# A nanobody on the helices of a nodulation protein

## The surface under the binder

Let's begin with the target, a nodulation protein from Phyllobacterium, in a sequence that may be only one domain of it. The patch covered by the binder is mostly helical. Leucine, valine and alanine side chains give it a greasy middle, and around them sit charged neighbors, a few glutamates and a good number of arginines. A binder here has to satisfy both kinds of chemistry at once.

The binder is a nanobody, a single antibody domain that reaches its target mainly through three loops, CDR1, CDR2 and CDR3. Residues are numbered straight along each chain as shown, not by an antibody scheme.

Target: MSQEPGIVRRLLTSARTLAATSRQEQQTLLREAAKQIEAYQSLLALYGSAAYEIDEDICGRLTDYADRIDFSYLDETRLVMLEAAAVIRRLRLLLGITPESSKP

Starting binder, our first parent sequence: QVQLVESGGGSVQPGESLRLSCQASGRGFILLFMAWYRQAPGKQRELVARISLTGYSFYGDSAWGRFTISRDNTRNTVYLQMTSLNVEDTAVYYCNGELVDEDDGLTLDEYWGRGTQVTVSS

Here is the predicted structure of the unmutated complex.
């Protein structure tokens, strides 16, 4: 059985090793994170979530940042990746989804 | 570990302004999502404002247009500037931090301050 790391783990790994990761890879990962966040936000809306606590602009911000990746500093890109990971984890908690790598 | 200490609370009259501060101890302040929550007597705790690692601010409905959250990473401090205060803003205000774990990602490390009282009365 082989398993690819989930999006949160890949974001955290990329944030630790940004200098070894191409800008194209960083861009792709941030766009994937935005897509996952959008899916979770749509699901929360369907099930009557606490919508006022949802940062509805986060997907746009991640996409805009990814579009401009070549003009960013690595320190900023690291923080953006950590932010995306934290948002996905928070959305999973709200949805009752088990975190990728923490199965107590 | 991270400890959060709020300050700046007090009693003011309607229409006045007040600035709350939350000082974080320990390393890793730049890795904290910071927020202010409040709880009035008999009500549920509600989000007032949140500021991301990259400085993006988000506000709850009750704070929109009147309150401003900001962070100073050199002083490990987050602020809540409150203006045009009214009686409905009377509550205990709590500083909250969510630490992003670079190495593990396995747990949500969340920290709360003890709160600071804000009272708005004539």
């Amino acid at each position: 059985m082989s398993q690819e790391p989930g999006i949160v783990r890949r974001l955290l790994t990329s944030a630790r090793t940004l200098a070894a990761t191409s800008r194209q890879e960083q861009q792709t990962l941030l766009r994937e994170a935005a897509k996952q966040i959008e899916a979770y936000q749509s699901l929360l809306a369907l099930y009557g979530s606490a919508a006022y606590e949802i940062d509805e602009d986060i997907c746009g911000r991640l996409t805009d940042y990814a579009d401009r990746i070549d003009f960013s500093y690595l320190d900023e890109t690291r923080l953006v990746m950590l932010e995306a990971a934290a948002v996905i984890r928070r959305l999973r908690l709200l949805l009752g989804i088990t975190p990728e790598s923490s199965k107590p | 570990q991270v400890q959060l200490v709020e300050s700046g609370g007090g009693s003011v009259q309607p229409g006045e302004s007040l600035r709350l501060s939350c000082q974080a101890s320990g390393r890793g302040f730049i890795l904290l999502f910071m927020a202010w929550y409040r709880q009035a007597p008999g009500k549920q705790r509600e989000l007032v404002a949140r500021i991301s690692l990259t400085g993006y601010s988000f506000y709850g409905d009750s704070a929109w247009g009147r309150f401003t959250i900001s962070r100073d990473n050199t002083r490990n401090t987050v602020y809540l500037q409150m203006t045009s205060l009214n009686v409905e803003d009377t509550a205990v205000y709590y500083c909250n931090g969510e630490l992003v774990d670079e190495d593990d990602g396995l747990t949500l490390d969340e920290y709360w301050g003890r709160g600071t009282q804000v009272t708005v009365s004539s």

Everything here, structures and outcomes alike, was computed by a prediction model rather than measured, and real binding may differ.

## CDR2 and CDR3 over L82 and E83

Trial 1 carried three mutations, L53E, V100M and L106Y. In the parent sequence, the binder's L53 lay against the target's L82 and E83, V100 touched L82, and L106 rested on S101 and S102. The triple mutant was a poorer predicted binder, so the parent sequence stayed. The model gave no trustworthy placement for the new side chains. One likely problem is that L53E set an acid beside the target's own acid, E83, though the trial can't separate the three changes.

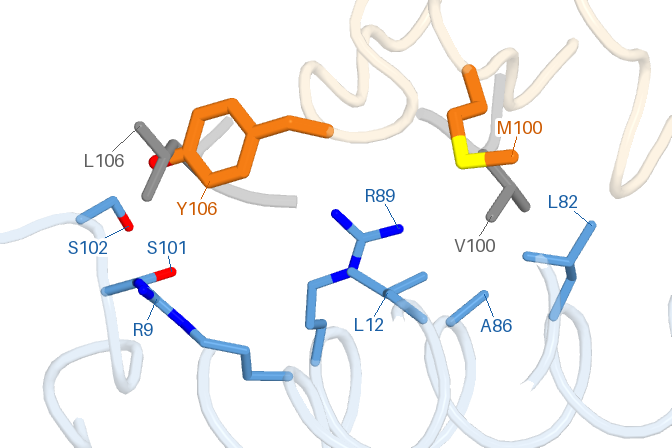
Trial 1, V100M and L106Y laid onto the parent's pose, with the old side chains gray, the new ones orange and target residues such as L82, R89 and S102 blue. Dashes in these pictures mark polar contacts in a single prediction; the description keeps to bonds found in a majority of the models.

Trial 2 went back to the same parent with L31F, S52D, V100E and D103E. S52 hydrogen-bonded to E83 and sat against it, while V100 touched L82. L31 had only slight contact with R78, L79 and L82, and D103 only slight contact with R16. This, too, was a poorer predicted binder and was set aside. Again no reliable pose came back. S52D would have put a negative charge where a neutral hydroxyl had met E83, which may have hurt, but four changes came together.

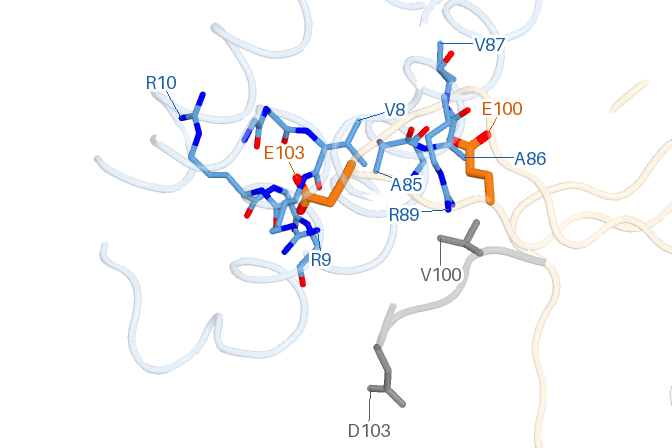
Trial 2, V100E and D103E laid onto the parent's pose, near target residues including L12, E83, A86 and R89.

Trial 3 was a single mutation, T54D. The binder's T54 packed against L79 and V80 and hydrogen-bonded to E83. With aspartate there, the design was a poorer predicted binder, and the parent sequence was kept. The model couldn't place D54 with confidence. The likely reason is charge, since an acid had replaced a neutral partner of E83, and here no other mutation shared the blame.

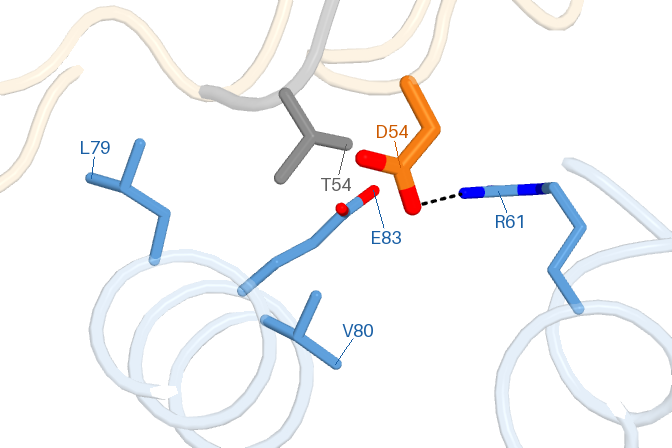
Trial 3, T54D, with target residues R61, L79, V80 and E83.

Trial 4 combined L31Y, F58V and L106H. L31 still had its slight contact with R78, L79 and L82, F58 lay on E53 and D55, and L106 sat on S101 and S102. The result was a poorer predicted binder, so the parent sequence remained the starting one. With no dependable pose for the new residues, the contacts don't explain why, and none of the three can be singled out.

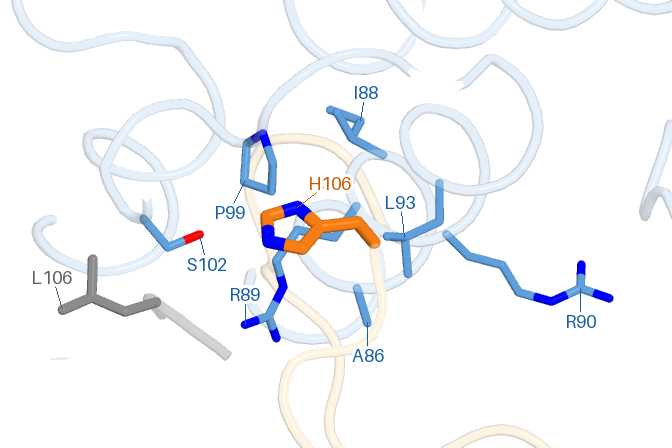
Trial 4, L106H laid onto the parent's pose, near target residues including R89, R90, L93 and S102.

## The end of CDR3 beside R89 and R90

Trial 5 changed one residue near the end of CDR3, T107I. T107 held R89 through a hydrogen bond from its own backbone. The mutant was a better predicted binder and became the parent sequence. Yet I107 itself made only slight contact, with R90. The whole pose had shifted: L53 gained a backbone hydrogen bond to E83, and T54 now packed on E83 and hydrogen-bonded to R61. In exchange, F58 let go of D55, L106 of S102 and L108 of L93. The gain may therefore have come from the new pose more than from anything isoleucine touched.

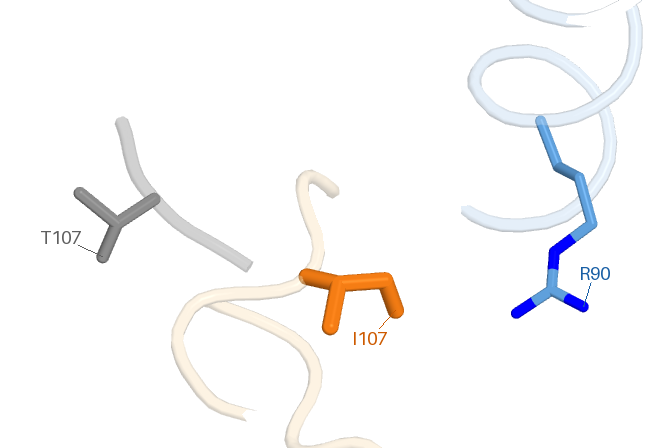
Trial 5, T107I, with the old binder laid onto the new pose beside target residue R90.

Trial 6 tested S52H, L53R and L106E on that new parent. S52 hydrogen-bonded to E83, L53 packed on L82 and E83 while its backbone bonded to E83, and L106 now lay on R89. The triple mutant was a far poorer predicted binder, and T107I stayed on as the parent sequence. No confident placement was found. Simple charge matching doesn't account for this, since L53R would have brought a positive charge toward E83 and L106E a negative one toward R89. Perhaps the lost greasy contact with L82 mattered more, but the trial can't show it.

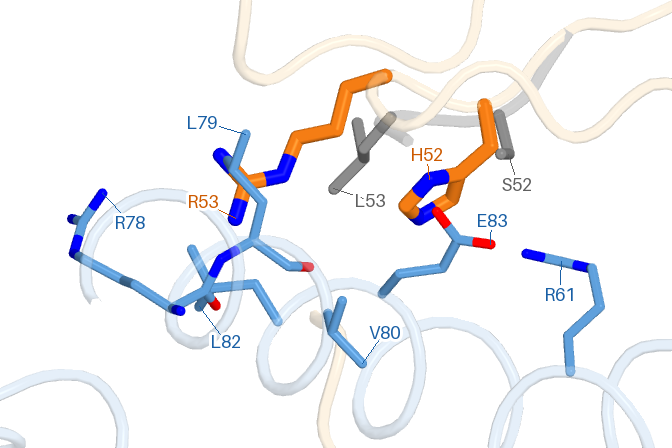
Trial 6, S52H and L53R laid onto the parent's pose, near target residues including R78, L79, L82 and E83.

## R50 between E53 and R90

Trial 7 asked about one residue alone, R50W. The binder's R50 formed a salt bridge with the target's E53 and a side-chain hydrogen bond to that residue's backbone, although it also sat near the like-charged R90. The tryptophan version was a far poorer predicted binder, and the parent sequence held. W50 had no believable pose. Tryptophan carries no charge, so the salt bridge to E53 could not form, and that is the likeliest cause of so large a drop.

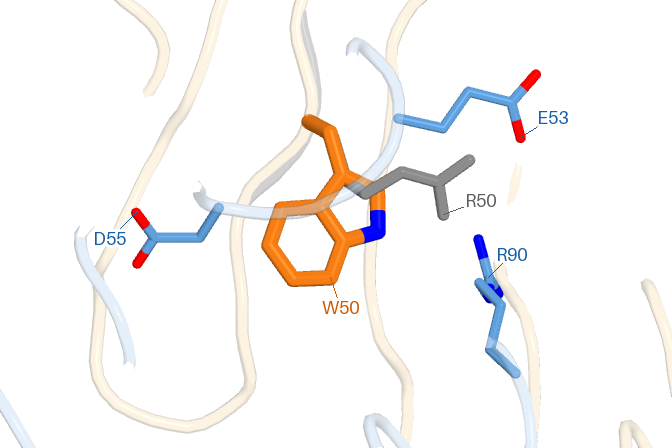
Trial 7, R50W laid onto the parent's pose, with target residues E53, D55 and R90.

## Position 106, alone and in company

Trial 8 was L106W by itself. L106 packed on R89. The mutant was level with the parent as a predicted binder, and the parent sequence, still with L106, was retained. W106 kept R89 and added P99, S102 and K103, including a side-chain hydrogen bond to the backbone of K103. That's a useful caution: a larger side chain collected more contacts without a better prediction.

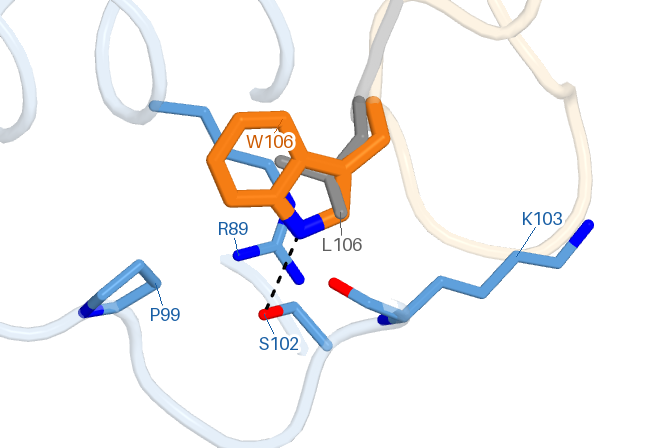
Trial 8, L106W, with target residues R89, P99, S102 and K103.

Trial 9 brought L106W back together with F58V and E98D. F58 lay on E53 and I54, E98 formed a salt bridge with R90, and L106 again packed on R89. This combination was a better predicted binder and became the parent sequence. V58 rested on E53 and D55, D98 now paired with both R89 and R90, and W106 had moved onto A15, R16 and L82. The pose shifted as well: I30 and L32 reached L82, and L32 also reached A86, while L53 lost its contacts with E83 and T54 its bond to R61. The wider greasy contact around L82 may have helped, but the three mutations share the credit.

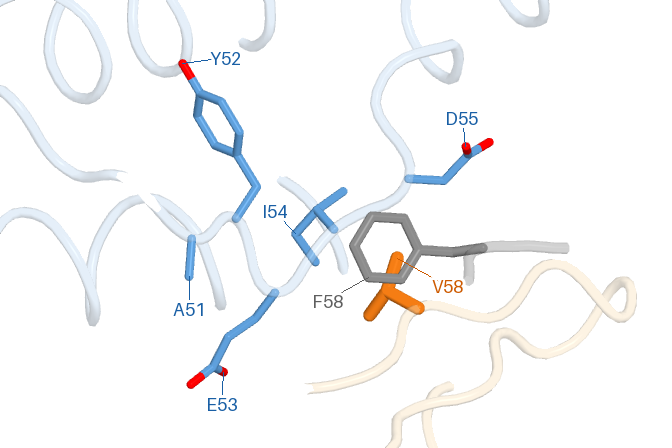
Trial 9, F58V, with target residues Y52, E53, I54 and D55 among those drawn.

## From R61 across to V87

Trial 10 put I30M, Y56D and E110W into the new parent. I30 packed on L82, Y56 on D55 and R61, and E110 formed a salt bridge with R90. The triple mutant was a far poorer predicted binder, so the parent sequence was unchanged. None of the new residues could be placed with confidence. E110W removed the negative charge facing R90, a plausible part of the loss, though its share is unknown.

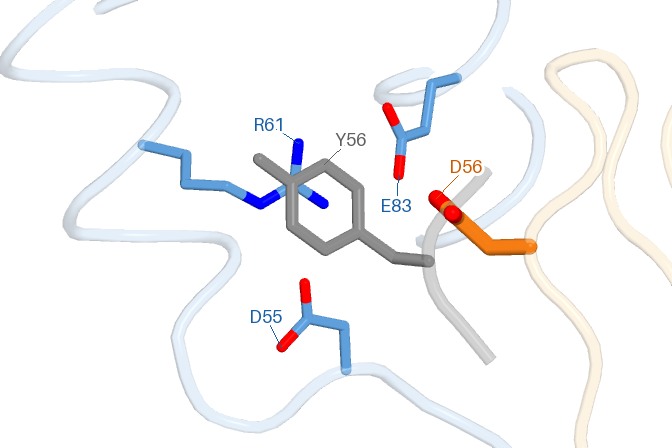
Trial 10, Y56D, with target residues D55, R61 and E83.

Trial 11 paired two trims with a lost charge: F33L, L53V and D109G. F33 packed on A86 and V87, L53 on L79, and D109 formed a salt bridge with R89. The mutant was a better predicted binder and took over as the parent sequence. L33 now packed on E83 and bonded to it through its backbone. V53 did the same and also covered L79 and V80, while G109 had only slight contact with R89. As the pose moved, L32 turned from A86 to E83, T54 reached E76 and D98 reached A86, but I30 left L82 and L47 left E53. The smaller side chains at 33 and 53 may have allowed a closer approach. At the least, the D109 salt bridge was not needed in this combination.

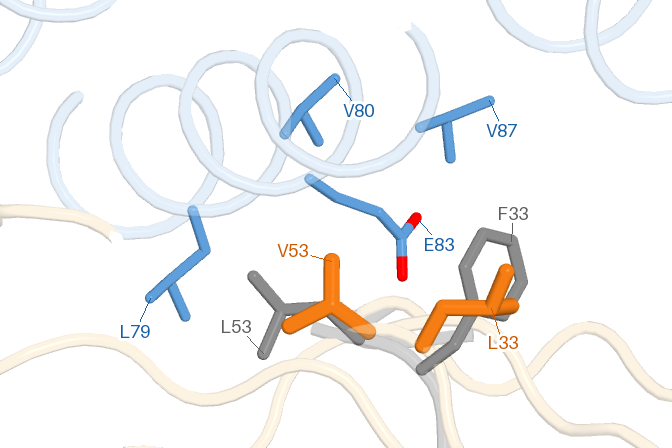
Trial 11, F33L and L53V, with the old binder laid onto the new pose near target residues L79, V80, E83 and V87.

Trial 12 was the single mutation Y56H. By now Y56 packed only on R61. The histidine version was a better predicted binder and became the parent sequence. H56 packed on R61 just as tyrosine had, so the local contact says little. The pose had shifted, however, taking L33 off E83 and onto A86 and V87, and L32 from E83 to A86. Leucines resting on greasy neighbors instead of an acid offer a reasonable, if indirect, explanation.

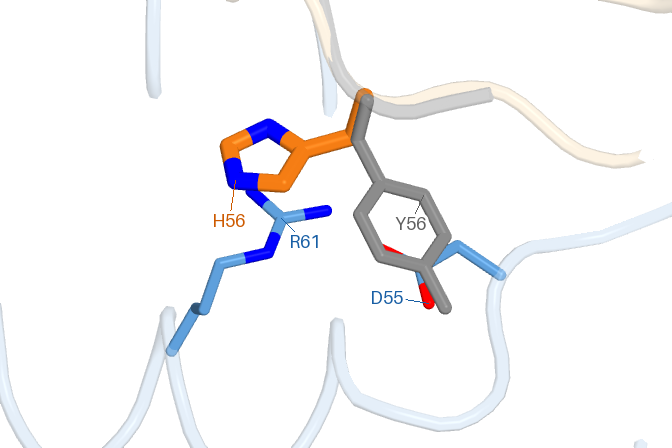
Trial 12, Y56H, with the old binder laid onto the new pose near target residues D55 and R61.

## The tip of CDR3

Trial 13 altered three acids, D101E, D103G and D104R, none of which had a steady contact with the target. The mutant matched the parent as a predicted binder, and the parent sequence was left as it was. The replacements made no steady contact either, although nearby V100 picked up L82. Side chains that don't meet the target would be expected to have little direct effect.

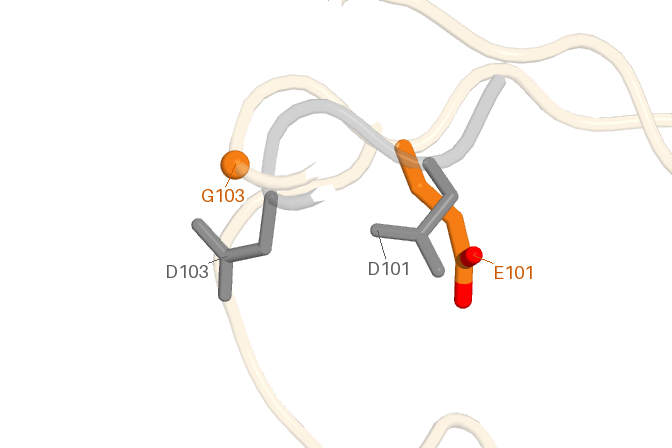
Trial 13, D101E and D103G, with no target residue close enough to be drawn.

## CDR1 against L82 and A86

Trial 14 introduced L32R, L33F and G105N. L32 packed on L82 and A86, L33 on A86 and V87, and G105 had only slight contact with R16. The outcome was a far poorer predicted binder, and the parent sequence stayed in place. No credible pose emerged. L32R would have pushed a positive charge into a greasy spot, which probably hurt. Phenylalanine at 33 is harder to blame, because the starting design carried it.

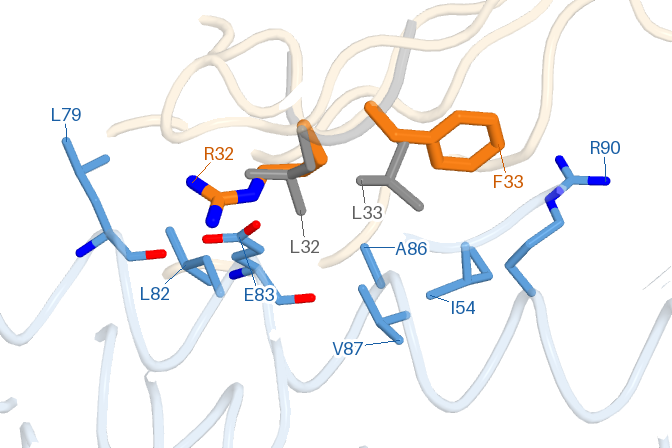
Trial 14, L32R and L33F laid onto the parent's pose, near target residues including L82, E83, A86 and V87.

Trial 15 joined L33K, R50F and E110Q. L33 packed on A86 and V87. R50 held E53 by its salt bridge and its side-chain bond to the backbone, and also lay against R90, while E110 formed a salt bridge with R90. This was a far poorer predicted binder, and the parent sequence went forward unaltered. The model again offered no firm placement. R50F and E110Q each removed a charge that had been paired with the target, a likely source of trouble, though L33K may have added to it.

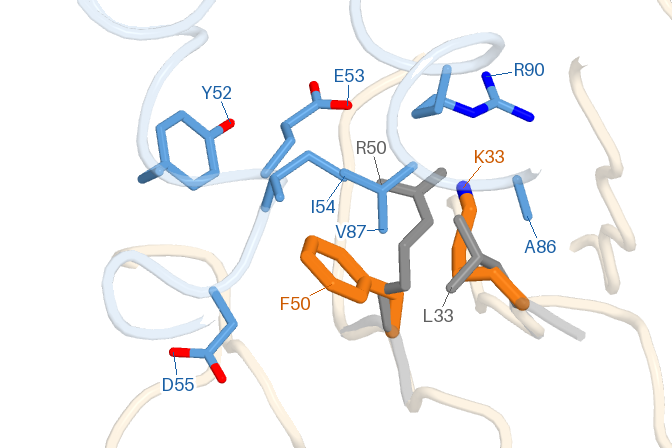
Trial 15, L33K and R50F laid onto the parent's pose, near target residues including E53, A86, V87 and R90.

Trial 16 combined L32P, L99I, E102L and D104R. L32 packed on L82 and A86, and E102 formed a salt bridge with R78. L99 and D104 had no steady contact. The mutant was a better predicted binder and became the parent sequence. P32 kept both greasy contacts, while L102, I99 and R104 touched nothing steadily. Elsewhere, I30 regained L82 and V100 reached L12. Added greasy contact may have outweighed the lost salt bridge, but four changes arrived together and no one of them can be credited.

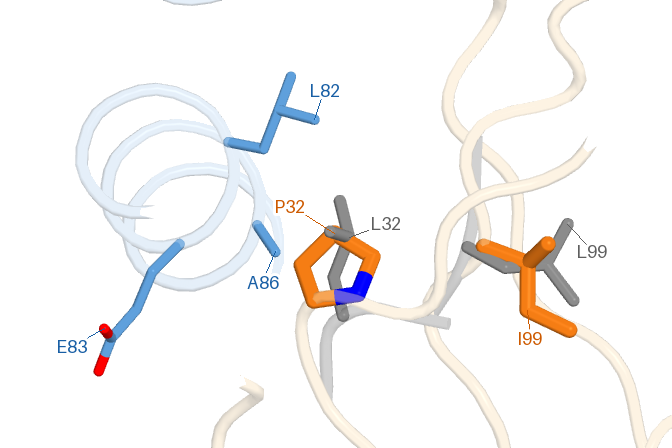
Trial 16, L32P and L99I, with target residues L82, E83 and A86.

## What this surface wants from a binder

That last parent sequence was the best design overall, and a far better predicted binder than the starting one.

Final binder: QVQLVESGGGSVQPGESLRLSCQASGRGFILPLMAWYRQAPGKQRELVARISVTGHSVYGDSAWGRFTISRDNTRNTVYLQMTSLNVEDTAVYYCNGDIVDLDRGWILGEYWGRGTQVTVSS

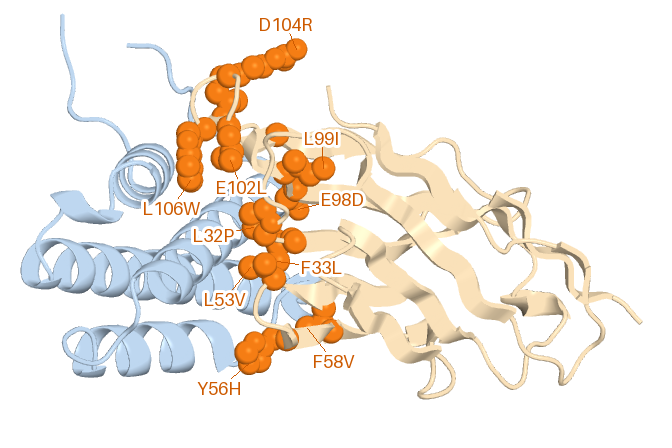
The whole final complex, with the target pale blue, the binder pale orange and the side chains that differ from the start shown as orange spheres.

The predictions favor, first of all, arginine at position 50, paired with the target's E53. Tryptophan there did badly on its own, and phenylalanine did badly in company.

Next comes the greasy center. Around L82, A86 and V87, the final design used I30, P32, L33 and V100, and V53 sat nearby on L79. Uncharged, mostly modest side chains suited these places. Charged ones at 32, 33, 53 and 100 appeared only in poorer designs, always alongside other mutations.

Near E83, the predictions favor small neutral hydroxyl residues, S52 and T54. Acids should be avoided there: T54D was poorer by itself, and S52D was part of a poorer group.

Facing R89 and R90, acids at 98 and 110 look useful. Position 98 worked as glutamate or aspartate. At 110, both replacements for glutamate came in far poorer groups. But not every salt bridge was essential, since D109 and E102 were each lost within better designs.

Position 106 accepted tryptophan, neutral alone and part of a better trio, whereas tyrosine, histidine and glutamate appeared only in poorer groups. Histidine at 56 and isoleucine at 107 each helped as single mutations, apparently through shifts in the pose. Valine at 58 appeared in both a poorer and a better group, so its own effect remains open.

The general advice, then, is to keep the charges that pair with E53, R89 and R90, keep the center greasy and uncrowded, keep acids away from E83, and not to count contacts as if each were worth the same.